# A nanobody against a DUF503 domain-containing protein

The surface covered by this nanobody, on a DUF503 domain-containing protein from Gammaproteobacteria, comprises several strands, their adjoining loops and part of a helix. It mixes nonpolar side chains with acidic groups and accessible backbone.

Target sequence: MEPPHVGVMTLHFQVYGCETVRDKKRVFAPMRRIWGKEPDLAVAEIADQDDPGLATWSVVTTGPDPQLLQHRLQEVEKAILARIDAPILDTKVEID

Starting nanobody: QVQLQESGGGLVQAGGSLRLSCAASGSTSGITAYGWYRQAPGKLRELVAAINSRDYTYYADSVKGRFTISRDNAKNTVYLQMNSLKAEDTAVYYCNAFSRVGDNPGLYWGQGTQVTVSS

Modelled complex:
């Protein structure tokens, strides 16, 4: 039995048009509603929670094949780009 | 540690074109994204266009089809090609960059360049 691998994708966004953190929560609501409900994903905002101009989100997945994790996270990144109305400033992917 | 210098602003008639440039200097190796923002008097600064190191682009709905963001990594420069300009595009345009270099990730801003579109 191969040991499991963990893939972590960290996304940095610039947020615009938001005066309050509540406005920002509306922009990112799909993160939990869509990807947070996928059985193979864990999704959380991990930094900048109190800054209405920035957002930092983590998407985590696990499995036996690191190449499949890489592809899964790439698919998720593209879906996020298409649905979240905020530019992605940086994406970091780490697979252990 | 990143300095940004905008250029290319000015006065142009409606329907005309301008190309804005933003040159980055200093600790530029950590830059992963550039953006163009604008602010008209009495209004909040709004995003116009952004591009990141994976070439993902973003455009505000008000400029889609008229404006194009691009970058030249060899020159550490980002461009905004603005076509079919309208009076409502009149604003100060700011370049920014997101960098991971230093103690914390952060945004760096230029001083801005004025774009004025006359009817």
């Amino acid at each position: 039995m191969e040991p499991p691998h963990v893939g972590v994708m960290t996304l940095h966004f610039q947020v615009y048009g938001c005066e309050t953190v509540r406005d920002k929560k509306r922009v990112f609501a799909p993160m939990r509603r869509i990807w947070g409900k996928e059985p193979d994903l864990a999704v959380a905002e991990i930094a900048d929670q109190d800054d209405p101009g920035l957002a930092t989100w983590s998407v985590v997945t696990t499995g036996p094949d690191p190449q499949l994790l890489q592809h899964r996270l790439q698919e998720v990144e593209k879906a996020i780009l298409a649905r979240i109305d905020a530019p992605i400033l940086d994406t970091k992917v780490e697979i252990d | 540690q990143v300095q940004l210098q905008e250029s290319g602003g000015g006065l142009v008639q409606a329907g005309g074109s301008l190309r804005l440039s933003c040159a980055a200097s200093g600790s530029t190796s950590g830059i992963t994204a550039y953006g163009w923002y604008r602010q008209a008097p009495g209004k909040l600064r709004e995003l116009v266009a952004a591009i990141n190191s994976r070439d993902y682009t973003y455009y505000a709905d008000s400029v889609k089809g008229r404006f194009t963001i691009s970058r030249d990594n060899a020159k550490n420069t980002v461009y905004l090609q603005m076509n079919s300009l309208k009076a409502e595009d009149t604003a100060v345009y700011y370049c920014n960059a997101f960098s991971r270099v230093g103690d914390n990730p952060g945004l760096y801003w230029g001083q801005g360049t004025q774009v004025t579109v006359s009817s």

Numbering runs sequentially along each chain, not by an antibody scheme. All structures and outcomes here are computed predictions, not experimental measurements. Each mutant is built on and compared with the template, the best design so far. Replacements are always in the binder.

## 1. R54F/F98L

In CDR2, R54 forms a salt bridge with target E77; in CDR3, F98 lies against target H12, L89 and D90. The modelled interaction gets much weaker, and the mutant has no reliable placement. Losing the charge pair, the aromatic ring or both could be responsible.

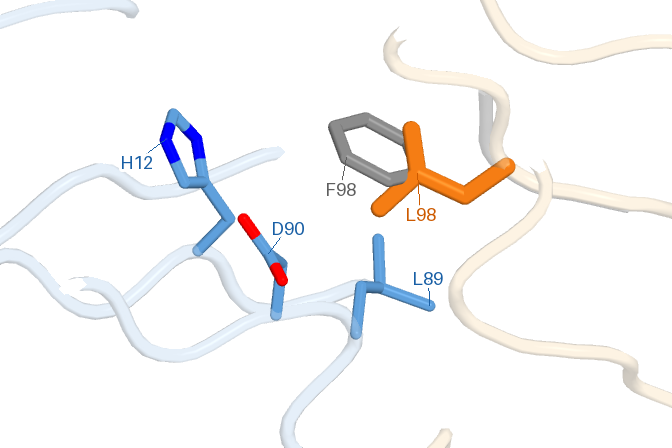
F98L overlaid on the template's pose near target H12, L89 and D90, with the old side chain gray, the new one orange and target residues blue. Only one of the repeated predictions is pictured each time, with dashes for its possible hydrogen bonds; the discussion ignores those that don't recur across predictions.

## 2. T32E/F98I

T32, in CDR1, hydrogen-bonds to the backbone of target L89 and touches D90, as F98 also does. Predicted affinity falls sharply, and the binding mode becomes uncertain. Glutamate would bring negative charge near target D90, while isoleucine lacks the ring's flat face.

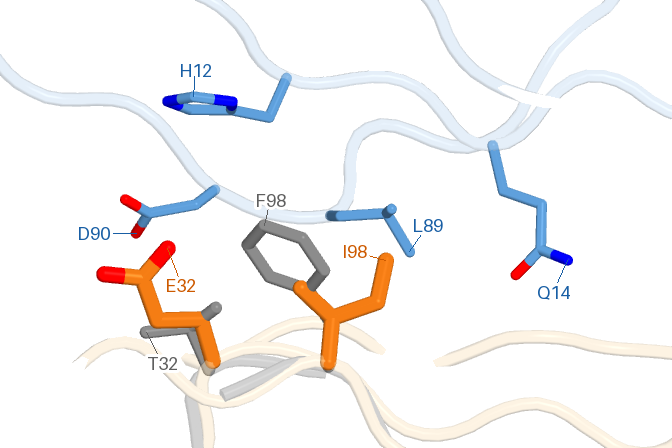
F98I and T32E overlaid on the template's pose, with target H12, Q14, L89 and D90.

## 3. Y56Q/R100W

Y56, in CDR2, rests on target L81. R100, in CDR3, pairs with target D90 but sits near the like charge of K92. The result is a large predicted gain, and this mutant becomes the template.

Q56 keeps the L81 contact. W100 lies against target H12 and K92 and hydrogen-bonds to D90, although binder L44 loses target E19 and F98 loses D90. The indole plausibly adds packing and removes repulsion while retaining a hydrogen-bond donor, but Q56 may share the credit.

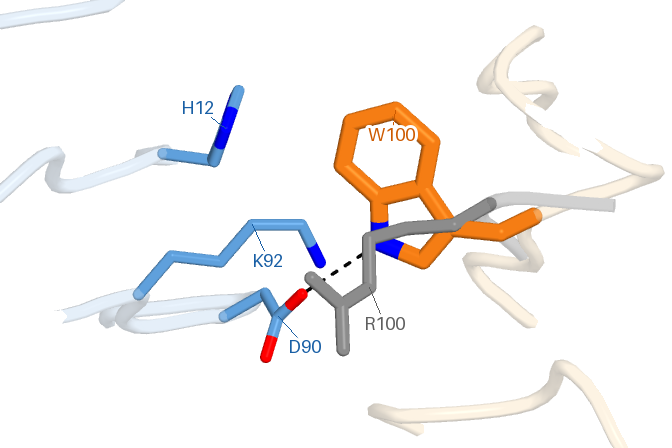
R100W beside target H12, D90 and K92.

## 4. Y58K/L107D

Y58, in CDR2, hydrogen-bonds to target D85 and covers the loop from D85 to P87. L107, in CDR3, touches target L54. The calculation strongly disfavors the pair and yields no dependable complex. Both replacements put charge where a ring or nonpolar chain sat, which may be costly to bury.

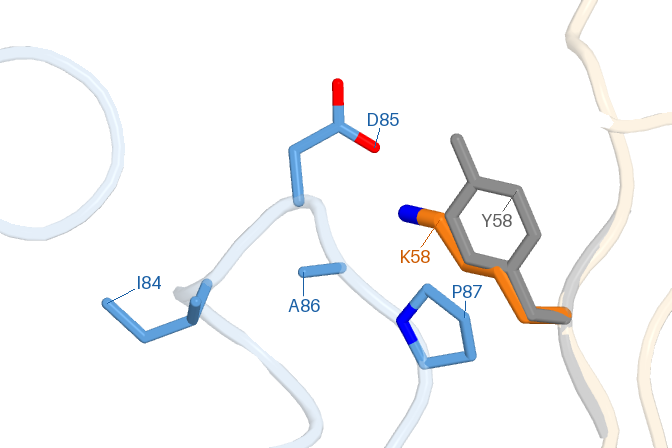
Y58K overlaid on the template's pose, with target I84, D85, A86 and P87.

## 5. T32S/W100P

T32 holds the backbone of target L89, and W100 spans target H12, D90 and K92. A large predicted loss follows. S32 preserves threonine's contacts, whereas P100 touches only D90. This points to proline, which offers neither the indole's reach nor its donor, though the two changes are not separated.

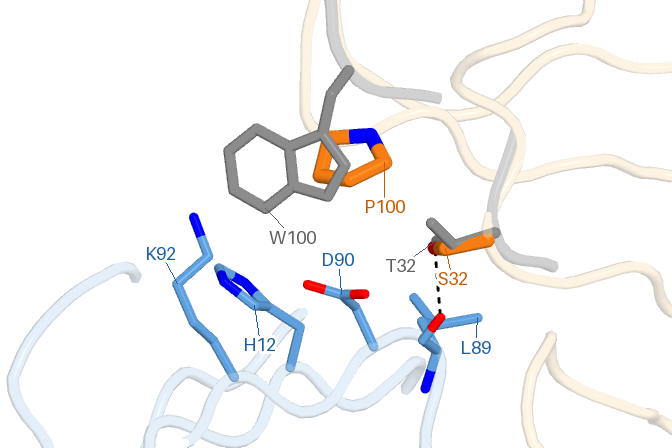
T32S and W100P with target H12, L89, D90 and K92.

## 6. W100L/L107Q

This mutant alters two CDR3 residues: W100, the hydrogen-bond partner of target D90, and L107, which meets target L54. The change is expected to hurt. L100 retains only target H12, and Q107 merely grazes target Q14 and L54. Leucine seems to replace only part of the indole's role, and thinner packing at 107 may add to the cost.

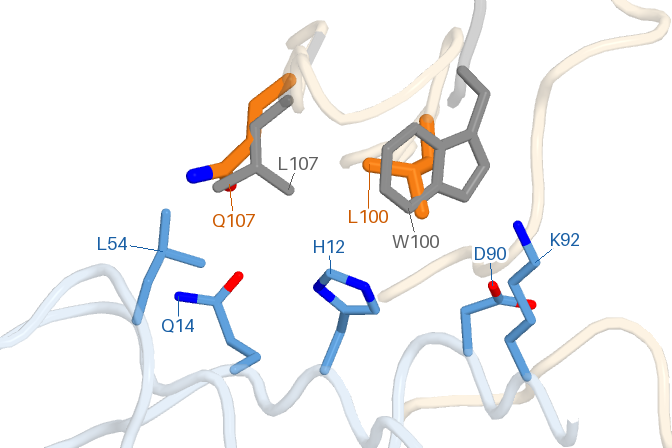
W100L and L107Q with target H12, Q14, L54, D90 and K92.

## 7. R54Q/W100R

R54 supplies the salt bridge to target E77, and W100 lies against target H12 and K92. Predicted affinity drops steeply, with no trustworthy placement. Arginine at 100 was compatible with a defined complex in the starting design, so its return probably combines with the lost charge at 54 to produce this result.

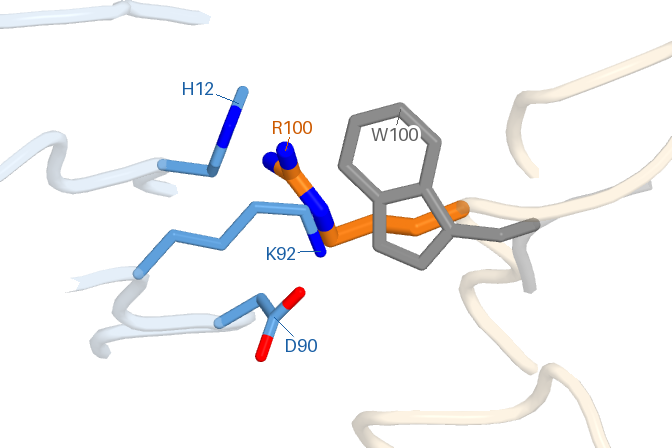
W100R overlaid on the template's pose, with target H12, D90 and K92.

## 8. A50S/N96F

A50, in CDR2, sits against target P87, while N96, in CDR3, only brushes target Q14 in this template. The modelled interaction is essentially unchanged, and the template stays.

F96 now leans on Q14, but S50 hardly reaches P87. Binder L47 gains contact with Q14 and F98 regains D90, while Y58 loses its hold on target D85. These shifts may cancel.

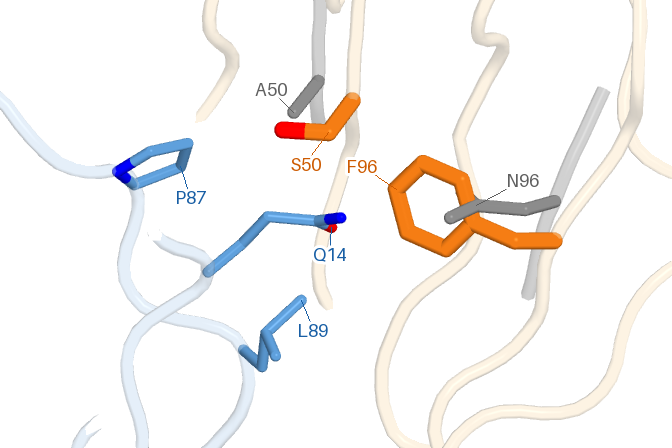
N96F and A50S with target Q14, P87 and L89.

## 9. T32K/F98S

T32 bonds to the backbone of target L89, and F98 covers target H12 and L89. The pair is expected to hurt badly, and no convincing complex emerges. Lysine might complement target D90, but it removes a short hydroxyl-bearing anchor, and serine gives up most of the ring's surface.

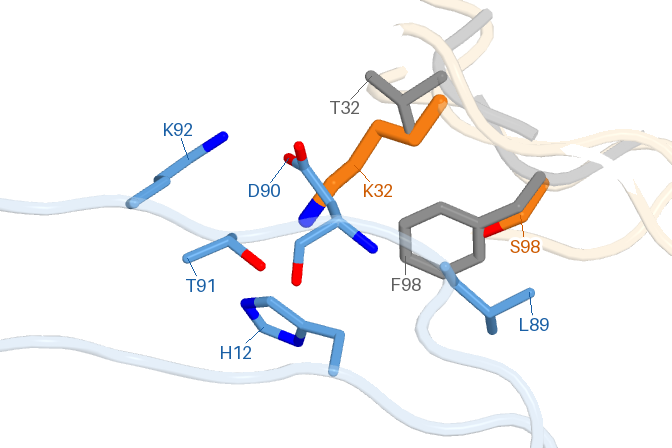
T32K and F98S overlaid on the template's pose, with target H12, L89, D90, T91 and K92.

## 10. R54K/Y58H

R54 pairs with target E77, and Y58 bonds to target D85 while covering A86 and P87. The modelled interaction gets much stronger, and both replacements enter the template.

K54 and H58 keep their predecessors' contacts. Elsewhere, binder N96 hydrogen-bonds to target Q14, L44 returns to E19 and F98 to D90. Slightly smaller side chains may let the whole nanobody seat better, although the local contacts alone do not explain the gain.

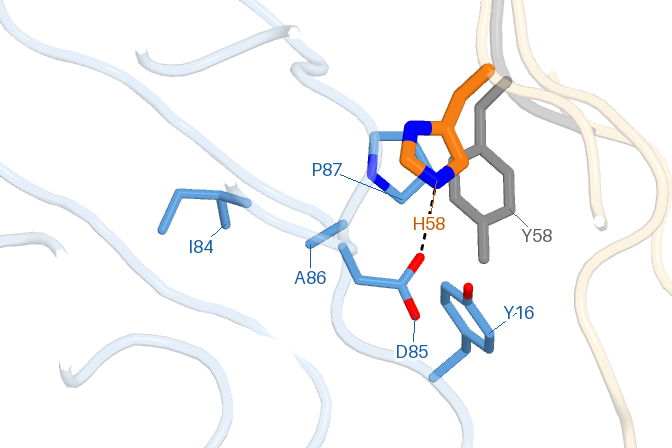
Y58H with target Y16, I84, D85, A86 and P87.

## 11. K54R/P105R

K54 forms the salt bridge to target E77, whereas P105, in CDR3, has no persistent partner. Predicted affinity holds about level, so neither replacement is kept. R54 maintains the bridge, and R105 bonds to target H12 and T56 and pairs with D48. Desolvation, lost loop rigidity or the reversion at 54 may offset these additions.

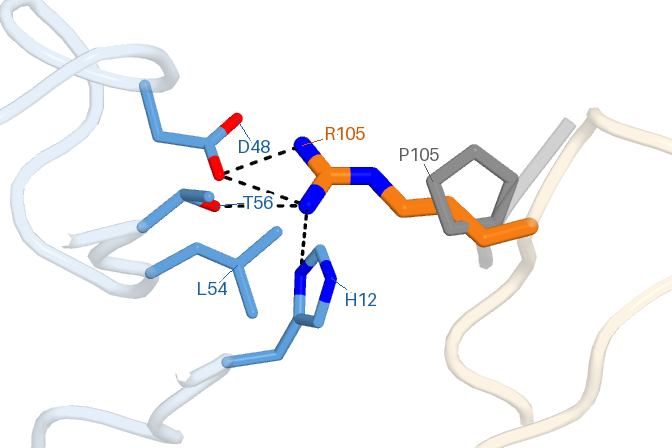
P105R with target H12, D48, L54 and T56.

## 12. A33V/W100D

A33, in CDR1, fits against target L89, and W100 hydrogen-bonds to target D90. The predicted loss is large, and the nanobody's position is left unresolved. Aspartate would face another acid without the indole's packing, and valine may crowd L89.

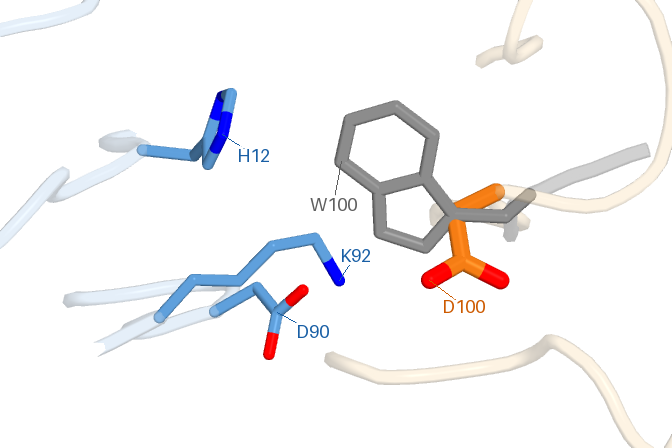
W100D overlaid on the template's pose, with target H12, D90 and K92.

## 13. A33S/H58Y

A33 touches target L89, and H58 lies along target D85 to P87. The mutant is heavily disfavored by the calculation, with no settled binding mode. Tyrosine served at 58 in earlier templates, which casts suspicion on a polar serine beside L89, but the reversion may also contribute.

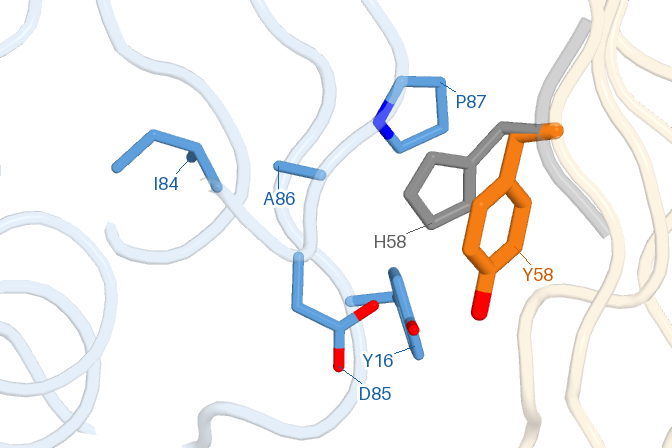
H58Y overlaid on the template's pose, with target Y16, I84, D85, A86 and P87.

## 14. N96S/F98L

N96 hydrogen-bonds to target Q14, and F98 meets target H12, L89 and D90. The modelled interaction weakens greatly. S96 makes no lasting contact, and L98 keeps only L89. Binder W100 also loses its bond to D90 and L107 its contact with Q14, suggesting that the smaller residues loosen CDR3 as a whole.

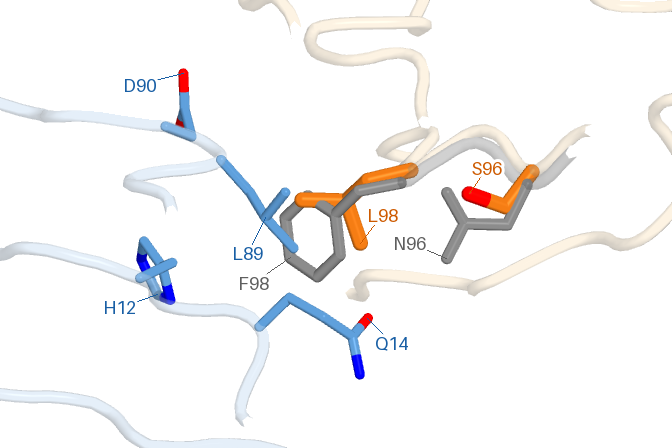
F98L and N96S with target H12, Q14, L89 and D90.

## 15. T32S/N96L

T32 and N96 hydrogen-bond to the target's L89 backbone and Q14, respectively. Predicted affinity falls. S32 again preserves its contacts, but L96 only skims Q14; binder F98 slips from H12 and D90, and L44 from E19. Loss of the amide is a plausible cause, though phenylalanine was tolerated at 96 when that bond was already absent, and S32 is never tested alone.

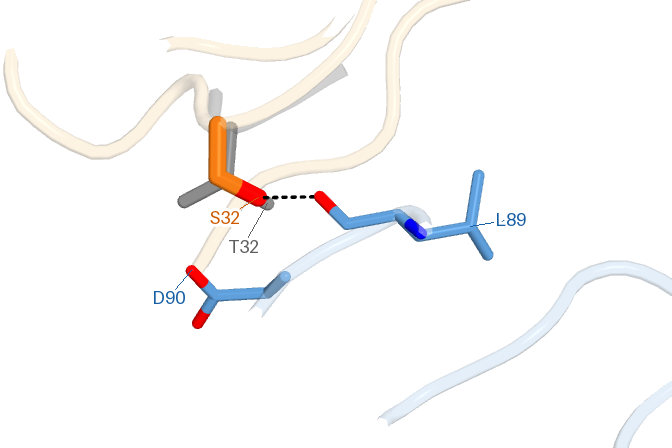
T32S with target L89 and D90.

## 16. N96Y/F98L

N96 bonds to target Q14, near where F98 covers target H12 and L89. A large predicted loss results, without a credible docking arrangement. A ring at 96 was tolerated in mutant 8, so the recurring F98L is the likelier cause, though tyrosine may also fit poorly.

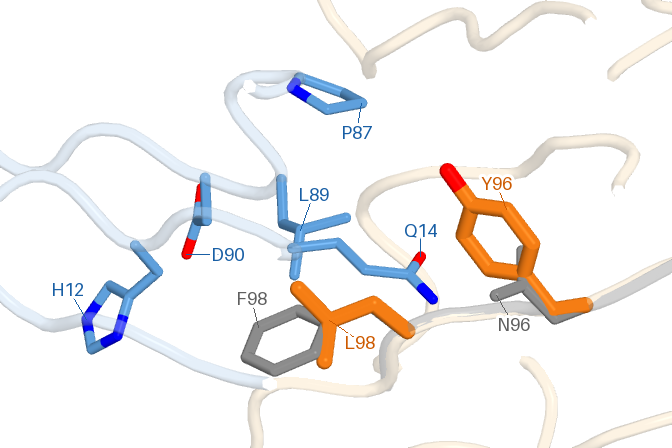
F98L and N96Y overlaid on the template's pose, with target H12, Q14, P87, L89 and D90.

## 17. N52W/Q56D

In CDR2, N52 hydrogen-bonds to the backbone of target I88. Q56 touches target L81 and, in this template, bonds to E77. The calculation strongly disfavors the mutant and cannot place it with confidence. Tryptophan may be too bulky for the backbone site, and aspartate would be expected to repel E77.

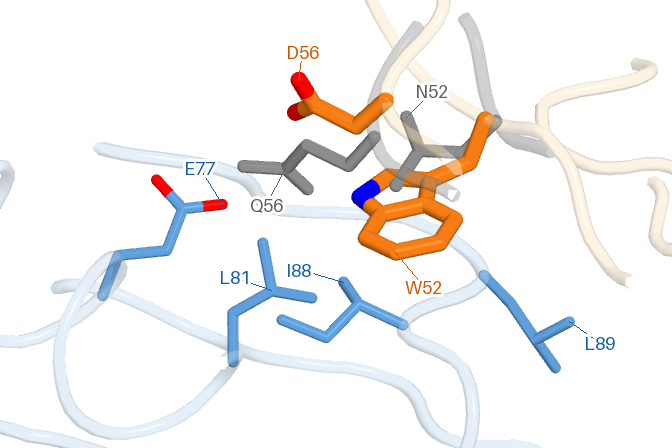
N52W and Q56D overlaid on the template's pose, with target E77, L81, I88 and L89.

## The resulting design

The best design is mutant 10, which carries R54K/Y56Q/Y58H/R100W. Its predicted interface is confident, and its modelled interaction is much stronger than that of the starting nanobody.

Final sequence: QVQLQESGGGLVQAGGSLRLSCAASGSTSGITAYGWYRQAPGKLRELVAAINSKDQTHYADSVKGRFTISRDNAKNTVYLQMNSLKAEDTAVYYCNAFSWVGDNPGLYWGQGTQVTVSS

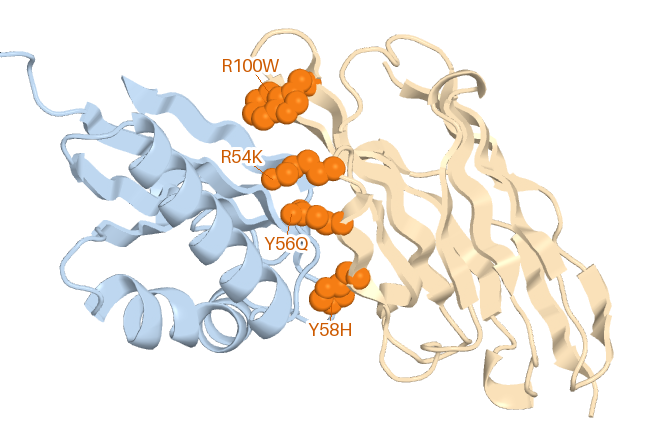
The whole final complex, with the target pale blue, the binder pale orange and side chains that differ from the start as orange spheres.

## What the target wants

Because replacements come in pairs, preferences at single positions are inferences. On the target's strands, the predictions favor aromatic CDR3 residues: F98 against H12, L89 and D90, and W100 against H12 and K92 with a hydrogen bond to D90. Every mutant that replaces either ring is disfavored.

Along target I88 and L89, they favor compact binder residues: T32 and N52 for backbone hydrogen bonds, and A33 for close nonpolar contact. At the helix, they favor a positive charge at binder 54 and a neutral amide at 56, both facing target E77. The target's D85 to P87 loop suits a ring that can hydrogen-bond, with histidine at binder 58 in the best design. Target Q14 is served by binder Y37, N96 and a nonpolar L107.

The predictions argue against acids near target E77 or D90, bulky substitutes for the short backbone anchors, and loss of the charge at binder 54. Added contacts, such as those of binder R105, need not raise predicted affinity.